# Antibody Fv edits against PirA

The starting design is an antibody Fv set against the bacterial protein PirA, which it meets mostly through its light chain. Residues are numbered sequentially along each chain, not by a standard antibody scheme.

Target sequence: MSNNIKHETDYSHDWTVEPNGGVTEVDSKHTPIIPEVGRSVDIENTGRGELTIQYQWGAPFMAGGWKVAKSHVVQRDETYHLQRPDNAFYHQRIVVINNGASRGFCTIYYH

Starting design: VH: DVQLQESGPSLVKPSQTLSLTCSVTGDSVSSGYWSWIRKFPGNRLEYMGYVDYKGGTYYNPSLKSRISITRDTSKNQYYLDLNSVTTEDTATYYCANSEYGYWGQGTLVTVSA VL: DIVLTQSPATLSVTPGNSVSLSCRASQSIFDFLHWYQQKSHESPRLLIKFANQLESGIPSRFSGSGSGTDFTLSINSVETEDFGMYFCQQVIELPLTFGGGTKLEIK

This is the structural model for those sequences.
């Protein structure tokens, strides 16, 4: 996997993602009436298994209230640019999901 | 199955504090969102607020200065305190879980001198 | 706050006939709308979540439709146990808000 994306970030943070469907929230934002643009991130998969990164929106205070605006499977050693979506509204978050059997690791670069 | 049950006084005098308890079984108040809703005479429902899995709260702005919602995770309970009540606070009070699929049976609280 | 307007306020129906109840939102709430039934002296009962998803244990004669600002709860072949109040609730923005209700009563 080529690491062709340059990081355009204020900062970065290392995250772990528990196996077997574990979900780690790496960003969130609230836009109550007029959508404010969320932010884009780069994800570097620093672990051995694939991870799924998603941009979600909806209602956090409600089970089943999250809708998926964008989703990408991030391969081992891949760095991927998750562009903010046009179709995310109200509450927005970015999650990293690990459906594999081993603990996942990634670095998120925030723009 | 999840069960919620409200308990507390049915009669409160004006200017006092209304205090209710929601007892939860089948789920933990340390996960998700746990709400209070009230229904006035005349069938108007009002969302009052919640306490969440981090102990964070939300209060309806209409009640913000008078309302407090707290929890006790060791007892698996959460609480409503509504200060300085008037007769306009007479209502049936419900607790509900984050999916709103489980509600308590409701408790009528009358505010009367 | 998002205002939900339910109509009609009262709907009289003979058992066996079908009815539709309306809920209109003051702004788009996408599909973030729940429908409830409440009978006298009972707590609200969730019927439909997210505009059109039938809650487990609810009879299939109940259905929901709509998105954005206009929503409909339909009851096909009303049974005597269906009489009572029906409320819609938006679940996208705090404070959560409810409609004023529709009373379904026997004709």
């Amino acid at each position: 996997m080529s690491n062709n994306i340059k990081h355009e970030t204020d900062y970065s943070h290392d995250w772990t993602v528990e196996p077997n469907g574990g979900v780690t929230e790496v960003d969130s934002k609230h836009t109550p009436i007029i959508p404010e643009v969320g932010r884009s991130v780069d994800i570097e998969n620093t672990g051995r298994g694939e991870l799924t990164i998603q941009y979600q929106w909806g209602a956090p205070f409600m089970a089943g209230g999250w809708k998926v605006a964008k989703s990408h499977v991030v391969q081992r050693d891949e760095t991927y640019h998750l562009q903010r979506p046009d179709n995310a509204f109200y509450h927005q978050r970015i999650v990293v999901i690990n459906n594999g059997a081993s603990r996942g690791f990634c670095t998120i670069y925030y723009h | 199955d999840v069960q919620l049950q409200e308990s507390g006084p049915s009669l409160v005098k004006p200017s006092q504090t209304l205090s209710l308890t929601c007892s939860v079984t089948g789920d933990s108040v340390s996960s998700g969102y746990w709400s209070w809703i009230r229904k006035f005479p005349g069938n108007r429902l009002e969302y009052m607020g919640y306490v969440d899995y981090k102990g964070g709260t939300y209060y309806n702005p209409s009640l913000k200065s008078r309302i407090s919602i707290t929890r006790d995770t060791s007892k698996n309970q959460y609480y409503l305190d509504l200060n300085s009540v008037t007769t306009e606070d007479t209502a049936t009070y419900y607790c509900a879980n984050s999916e709103y699929g489980y509600w308590g049976q409701g408790t009528l609280v009358t505010v009367s001198a | 706050d998002i205002v939900l307007t339910q109509s009609p306020a009262t709907l009289s129906v003979t058992p066996g006939n079908s009815v539709s109840l309306s809920c209109r939102a003051s702004q788009s709430i996408f599909d973030f709308l729940h429908w409830y039934q409440q009978k006298s002296h009972e707590s609200p009962r969730l019927l439909i979540k997210f505009a059109n998803q039938l809650e487990s244990g609810i009879p299939s004669r109940f259905s929901g439709s709509g998105s954005g600002t206009d929503f409909t709860l339909s009851i096909n072949s009303v049974e005597t146990e269906d009489f009572g109040m029906y409320f819609c609730q938006q679940v996208i923005e705090l404070p959560l808000t409810f409609g004023g209700g529709t009373k379904l009563e026997i004709k």

The site is a target loop running from P60 to A63, the strands on either side, and nearby F89 and Y90. Light-chain F30, F32 and F50 cover the strands, with light-chain D31 forming a salt bridge to target K67, while CDR-L3 lies against target F61, M62 and Y90. Heavy-chain Y33, E99 and Y100 meet the loop.

All structures and binding changes here come from a prediction model, not from lab measurements. Each candidate is made from, and compared with, the best design so far, called the reference.

## Light-chain D31E and F32Y

With light-chain D31E and F32Y, the binder likely ranks below the reference. The model cannot place it reliably, so the new contacts are unknown. In the reference, D31 pairs with target K67, and F32 covers target W57, G58, A59, G65 and K67. A longer acid or an added hydroxyl could disturb that fit, but the edits are not separated here. The reference stays.

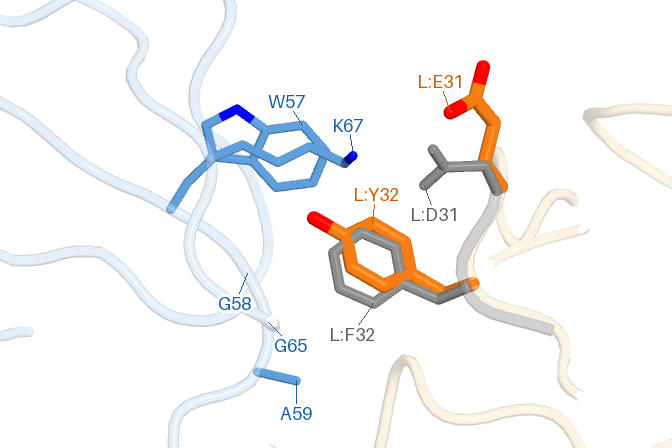
Light-chain D31E and F32Y laid onto the earlier pose near target W57, G65 and K67, with old side chains gray, new ones orange and target residues blue. Only one of the repeated predictions is pictured each time, with dashes for its possible hydrogen bonds; a bond that most other predictions lack is treated as absent in the text.

## Light-chain V91E and E93V

From what the model says, light-chain V91E with E93V likely enhances binding. V91 touches only target M62, whereas E91 lies along A59, F61 and M62 and hydrogen-bonds to the target backbone from F61 to G64. A carboxylate suits a loop with exposed backbone NH groups. V93 keeps the contact E93 has with target Y90.

The pose also shifts: target M62 leaves heavy-chain Y100 for heavy-chain I37, Y47 and S98, settling between the two antibody domains. E91 is the plausible driver, though it is not tested alone. Both edits are carried forward.

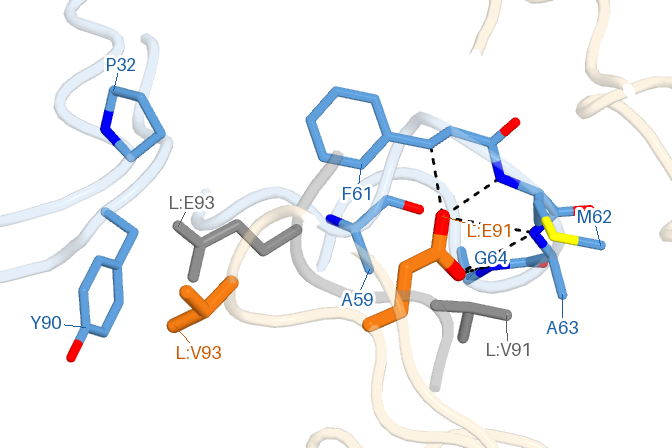
Light-chain V91E and E93V beside target A59, F61, M62, A63, G64 and Y90.

## Light-chain E91S and I92T

Predicted binding by the light-chain E91S and I92T variant trails that of the reference by a wide margin. No dependable placement emerges. Serine is probably too short to reproduce the backbone hydrogen bonds of E91, and threonine offers less hydrophobic surface than I92 presents to target Y90. Either loss could contribute, and neither edit is kept.

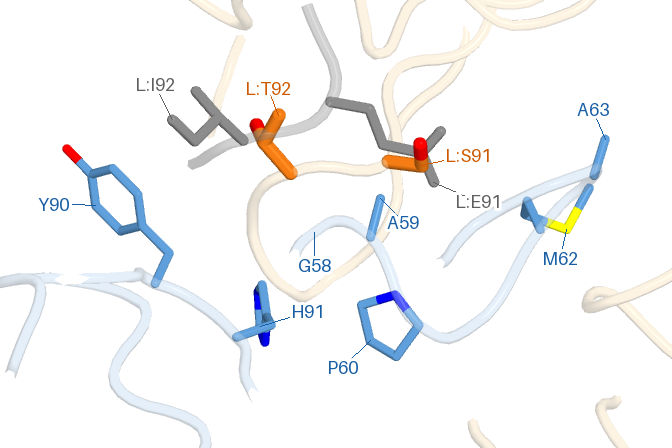
Light-chain E91S and I92T with target A59, P60, M62, A63 and Y90.

## Light-chain L94F

With light-chain L94F installed, the binder is expected to prove far inferior. L94 rests against target F61, and the model finds no convincing arrangement with phenylalanine there. The larger ring may not fit this reference's interface, though there are no new contacts to confirm that. The edit is dropped.

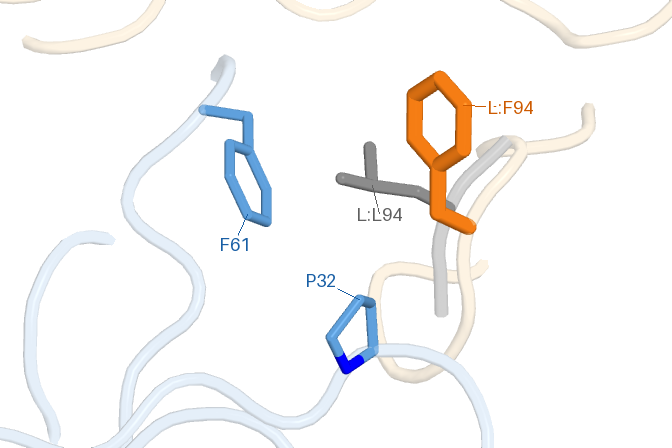
Light-chain L94F laid onto the earlier pose, next to target P32 and F61.

## Light-chain D31E

Following light-chain D31E, the binder is predicted to bind more strongly. The salt bridge to target K67 persists, and the extra methylene may let the surroundings settle differently. Heavy-chain Y33 gains contact with target H30, and heavy-chain S98 hydrogen-bonds to the backbone of target P60, while light-chain F32 leaves target G58 and A59.

This casts suspicion on F32Y in the first candidate, although the background has changed since. D31E joins the reference.

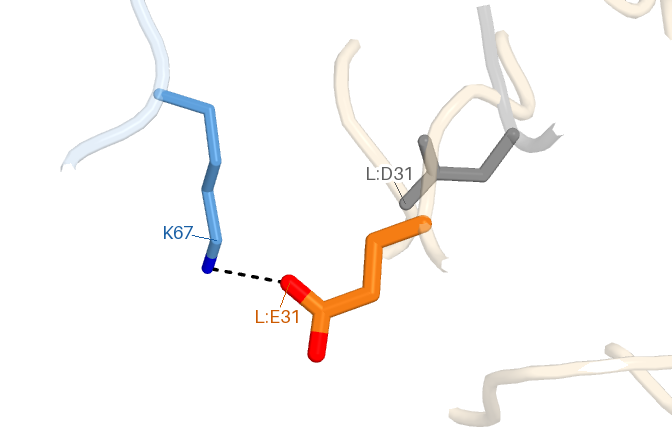
Light-chain D31E facing target K67.

## Heavy-chain Y33L and G101V

Heavy-chain Y33L with G101V appears highly detrimental to predicted binding. The variant's position on the target is uncertain. In the reference, Y33 hydrogen-bonds to target H30 and contacts P32, P60 and F61; leucine has neither its hydroxyl nor its flat ring. G101 only grazes target M62 and A63, but valine could crowd that space or restrict CDR-H3. The blame cannot be divided, and both edits are discarded.

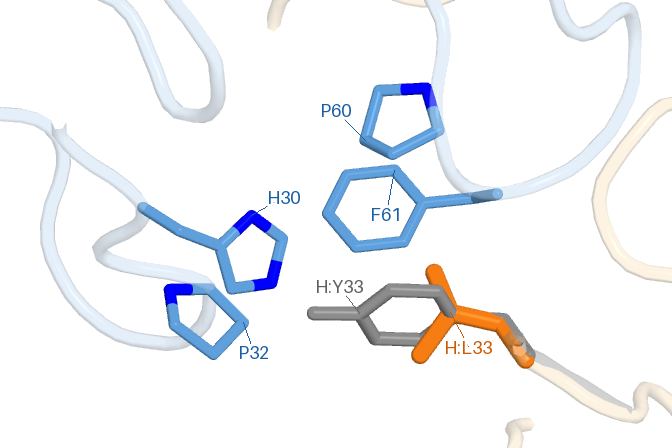
Heavy-chain Y33L laid onto the earlier pose among target H30, P32, P60 and F61.

## Heavy-chain S98P

With heavy-chain S98P, the binder likely ranks below the reference. S98 hydrogen-bonds to the backbone of target P60, and its own backbone bonds to that of target G64. P98 keeps only the contact with target F61. Proline lacks an amide hydrogen and constrains the chain, which may explain the lost backbone pairing. The pose shifts too, taking heavy-chain Y33 away from target H30 and P60. Serine stays.

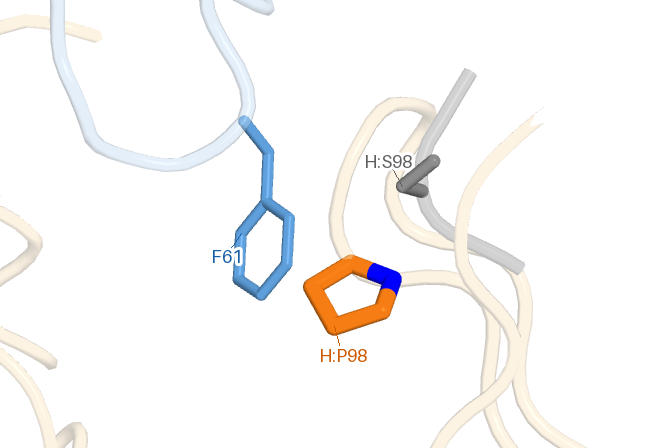
Heavy-chain S98P near target F61, with the old binder laid onto the new pose.

## Heavy-chain T57A and E99Y

From what the model says, heavy-chain T57A with E99Y likely diminishes binding sharply. The model settles on no reliable complex. Both original residues are marginal: T57 brushes target I33, and E99 skims target A63, G64 and G65. A bulky ring might obstruct CDR-H3 beside the target loop, but the contacts do not explain so large a drop. The reference is unchanged.

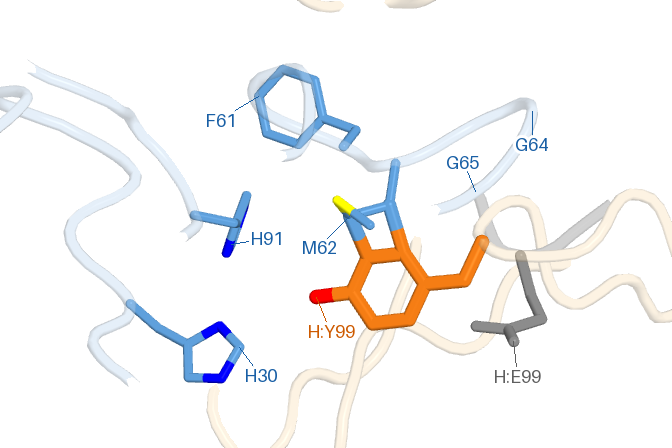
Heavy-chain E99Y with target F61, M62, G64 and G65.

## Heavy-chain S98G and light-chain F30V

Predicted binding by the variant with heavy-chain S98G and light-chain F30V surpasses that of the reference. G98 gives up serine's contacts with target P60 and F61 but keeps the backbone bond to target G64, and heavy-chain G101 gains one to target M62. Set beside proline, this suggests that the backbone at position 98 matters more than the side chain.

Light-chain V30 meets target W57, where F30 touches N87, and heavy-chain Y33 loses contact with target H30. Neither edit can take sole credit, and both are carried forward.

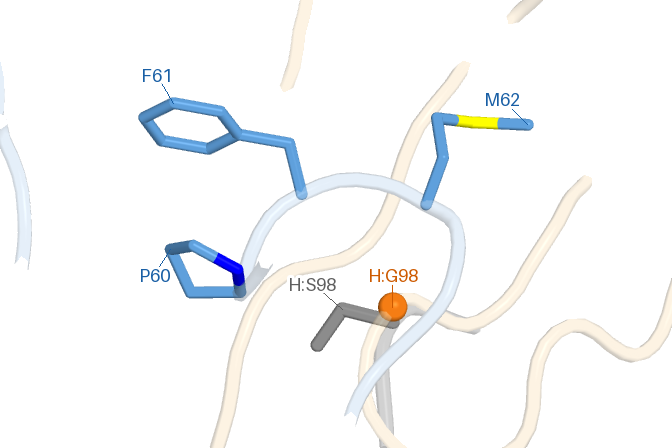
Heavy-chain S98G beside target P60, F61 and M62.

## Light-chain L94F in the updated reference

With light-chain L94F installed, the binder is expected to prove superior. Like L94 in this reference, F94 contacts target F61 and Y90 and hydrogen-bonds to Y90 through its backbone. Its ring may fill the space between these aromatics better, even as light-chain L96 loses its hold on target F61 and M62.

The same edit fares far worse earlier, when position 94 contacts only F61. The intervening edits seem to have moved it into a setting that accommodates a ring. F94 enters the reference.

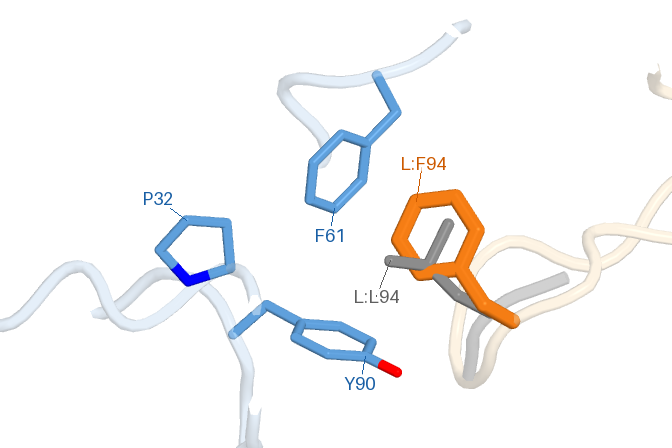
Light-chain L94F with target P32, F61 and Y90.

## Light-chain F94L and L96N

Following light-chain F94L and L96N, the binder is predicted to bind more weakly. L94 keeps the same target partners, F61 and Y90, and N96, like L96, hardly reaches target F61 and M62. Undoing the previous gain could account for the decline, though a polar amide beside hydrophobic residues may add to it. Neither edit is kept.

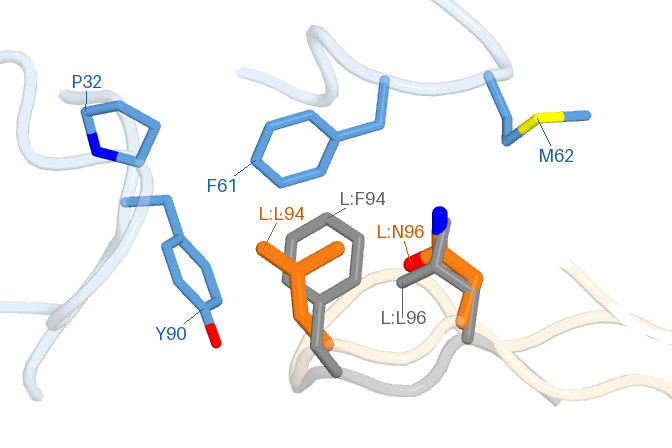
Light-chain F94L and L96N near target F61, M62 and Y90.

## Heavy-chain D52G

Heavy-chain D52G appears beneficial to predicted binding. Neither aspartate nor glycine makes a lasting target contact here, and the new interaction lies elsewhere, a hydrogen bond from light-chain Q53 to the backbone of target W66. Removing a charge or loosening CDR-H2 could help indirectly, but the contacts leave the cause open. The edit is carried forward.

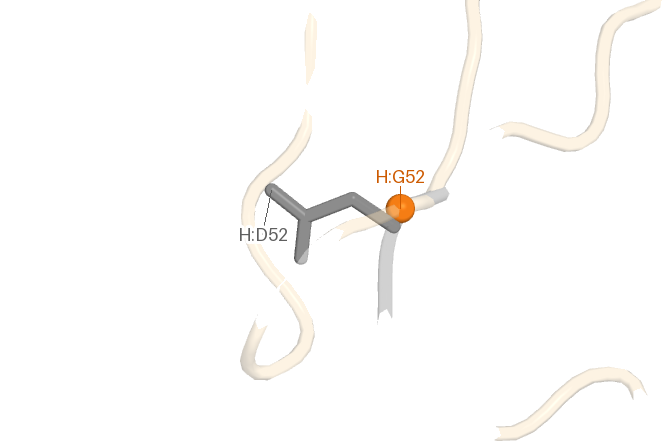
Heavy-chain D52G, with no target residue close enough to be drawn.

## Heavy-chain Y33I and Y53T

With heavy-chain Y33I and Y53T, the binder likely ranks below the reference. Both tyrosines contact target H30 in this reference, and Y33 again hydrogen-bonds to it. I33 retains target P60 and F61, but neither replacement reaches H30. Losing that patch probably outweighs a new bond from heavy-chain Y50 to the backbone of target P32. The tyrosines stay.

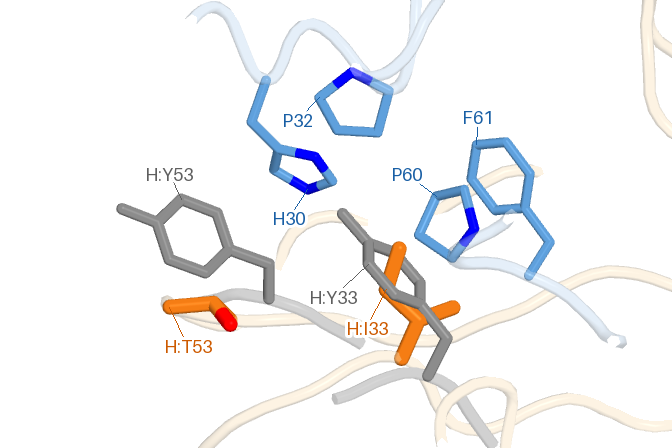
Heavy-chain Y33I and Y53T with target H30, P32, P60 and F61.

## Light-chain F32E

From what the model says, light-chain F32E likely diminishes binding greatly. F32 lies against target W57 and F89, and E32 abandons both for a salt bridge with target K67. That lysine already has a partner in the reference, light-chain E31, so another acid seems a poor exchange for aromatic packing. F32 is retained.

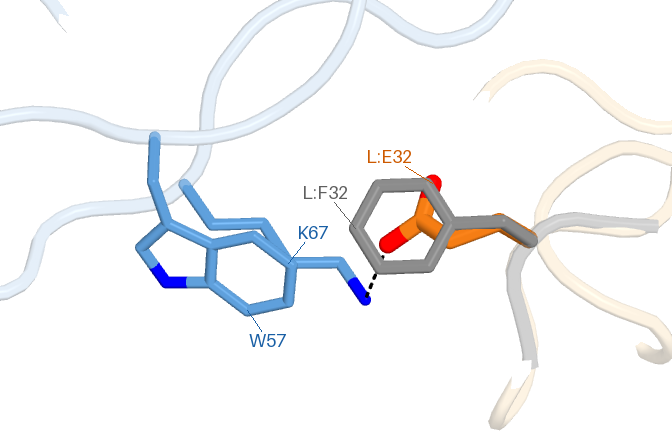
Light-chain F32E near target W57 and K67, with the old binder laid onto the new pose.

## Heavy-chain N97R

Predicted binding by the heavy-chain N97R variant trails that of the reference. Both side chains only just reach target M62, but the neighboring backbone bonds change. Heavy-chain G98 loses its bond to target G64, while heavy-chain E99 gains bonds to target P60 and M62. The long arginine may push CDR-H3 into a less favorable alignment. The edit is dropped.

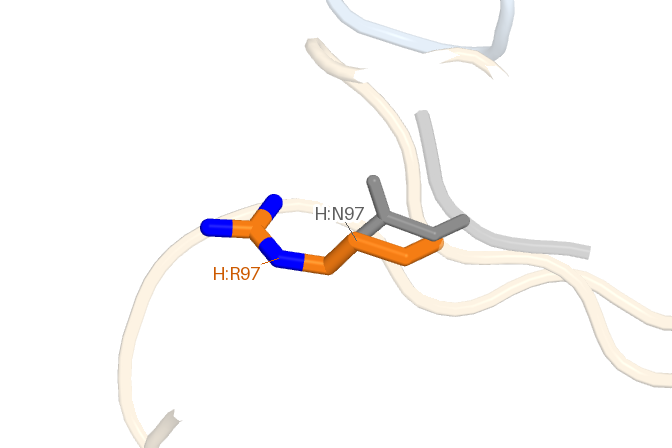
Heavy-chain N97R, with no target residue near enough to show.

## Light-chain V30I

With light-chain V30I installed, the binder is expected to prove about equivalent. I30 keeps valine's contact with target W57 and extends to F89. Elsewhere, heavy-chain Y50 gains a hydrogen bond to the backbone of target P32, and light-chain K49 loses one to that of target G64. Either branched side chain seems adequate, and valine stays.

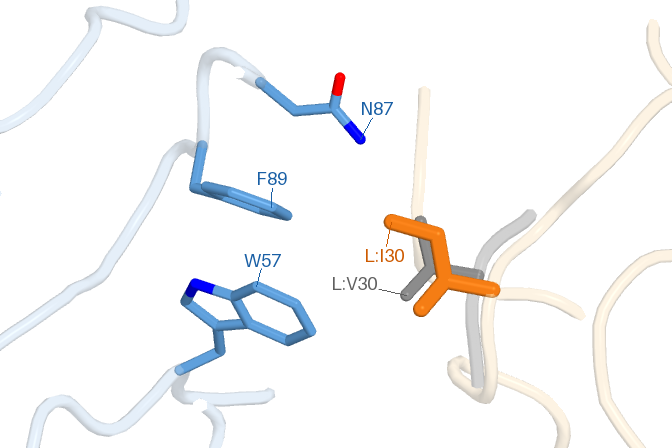
Light-chain V30I beside target W57, N87 and F89.

## The best design and what PirA wants

The best design is the reference established by heavy-chain D52G. It also carries heavy-chain S98G and light-chain F30V, D31E, V91E, E93V and L94F. It is predicted to bind far better than the start, with a confidently modelled interface.

Final design: VH: DVQLQESGPSLVKPSQTLSLTCSVTGDSVSSGYWSWIRKFPGNRLEYMGYVGYKGGTYYNPSLKSRISITRDTSKNQYYLDLNSVTTEDTATYYCANGEYGYWGQGTLVTVSA VL: DIVLTQSPATLSVTPGNSVSLSCRASQSIVEFLHWYQQKSHESPRLLIKFANQLESGIPSRFSGSGSGTDFTLSINSVETEDFGMYFCQQEIVFPLTFGGGTKLEIK

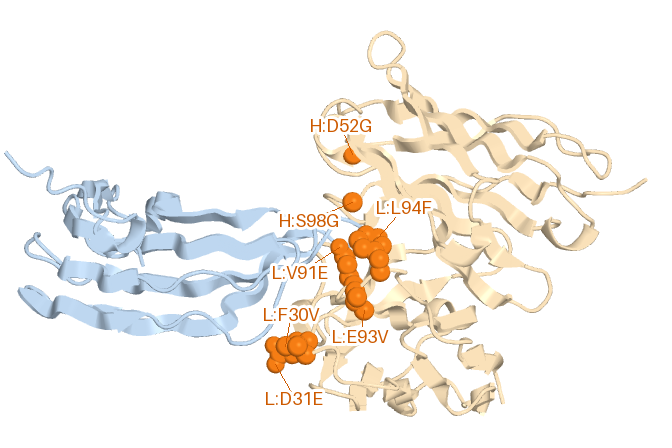
The whole final complex, with the target pale blue, the binder pale orange and side chains that differ from the start as orange spheres.

The predictions favor holding the target's P60 to A63 loop between the antibody domains. Target M62 sits in a largely hydrophobic pocket of heavy-chain I37, Y47 and W103. The adjoining target backbone takes hydrogen bonds from light-chain E91 and K49 and from the backbone of heavy-chain G98.

Around that center, the predictions favor aromatics: light-chain F32 against target W57 and F89, light-chain F50 across the strands, and heavy-chain Y33 and Y53 at target H30. Light-chain F94 suits target F61 and Y90, but only in the later background. Target K67 is best served by glutamate at light-chain 31, and W57 by valine or isoleucine at light-chain 30. Glycine is preferred at heavy-chain 52, for unclear reasons.

The predictions argue against an acid at light-chain 32, proline at heavy-chain 98 and arginine at heavy-chain 97. With less certainty, because those edits come in pairs, they also disfavor shortening light-chain E91, replacing the heavy-chain tyrosines at target H30, and adding bulk at heavy-chain 99 or 101.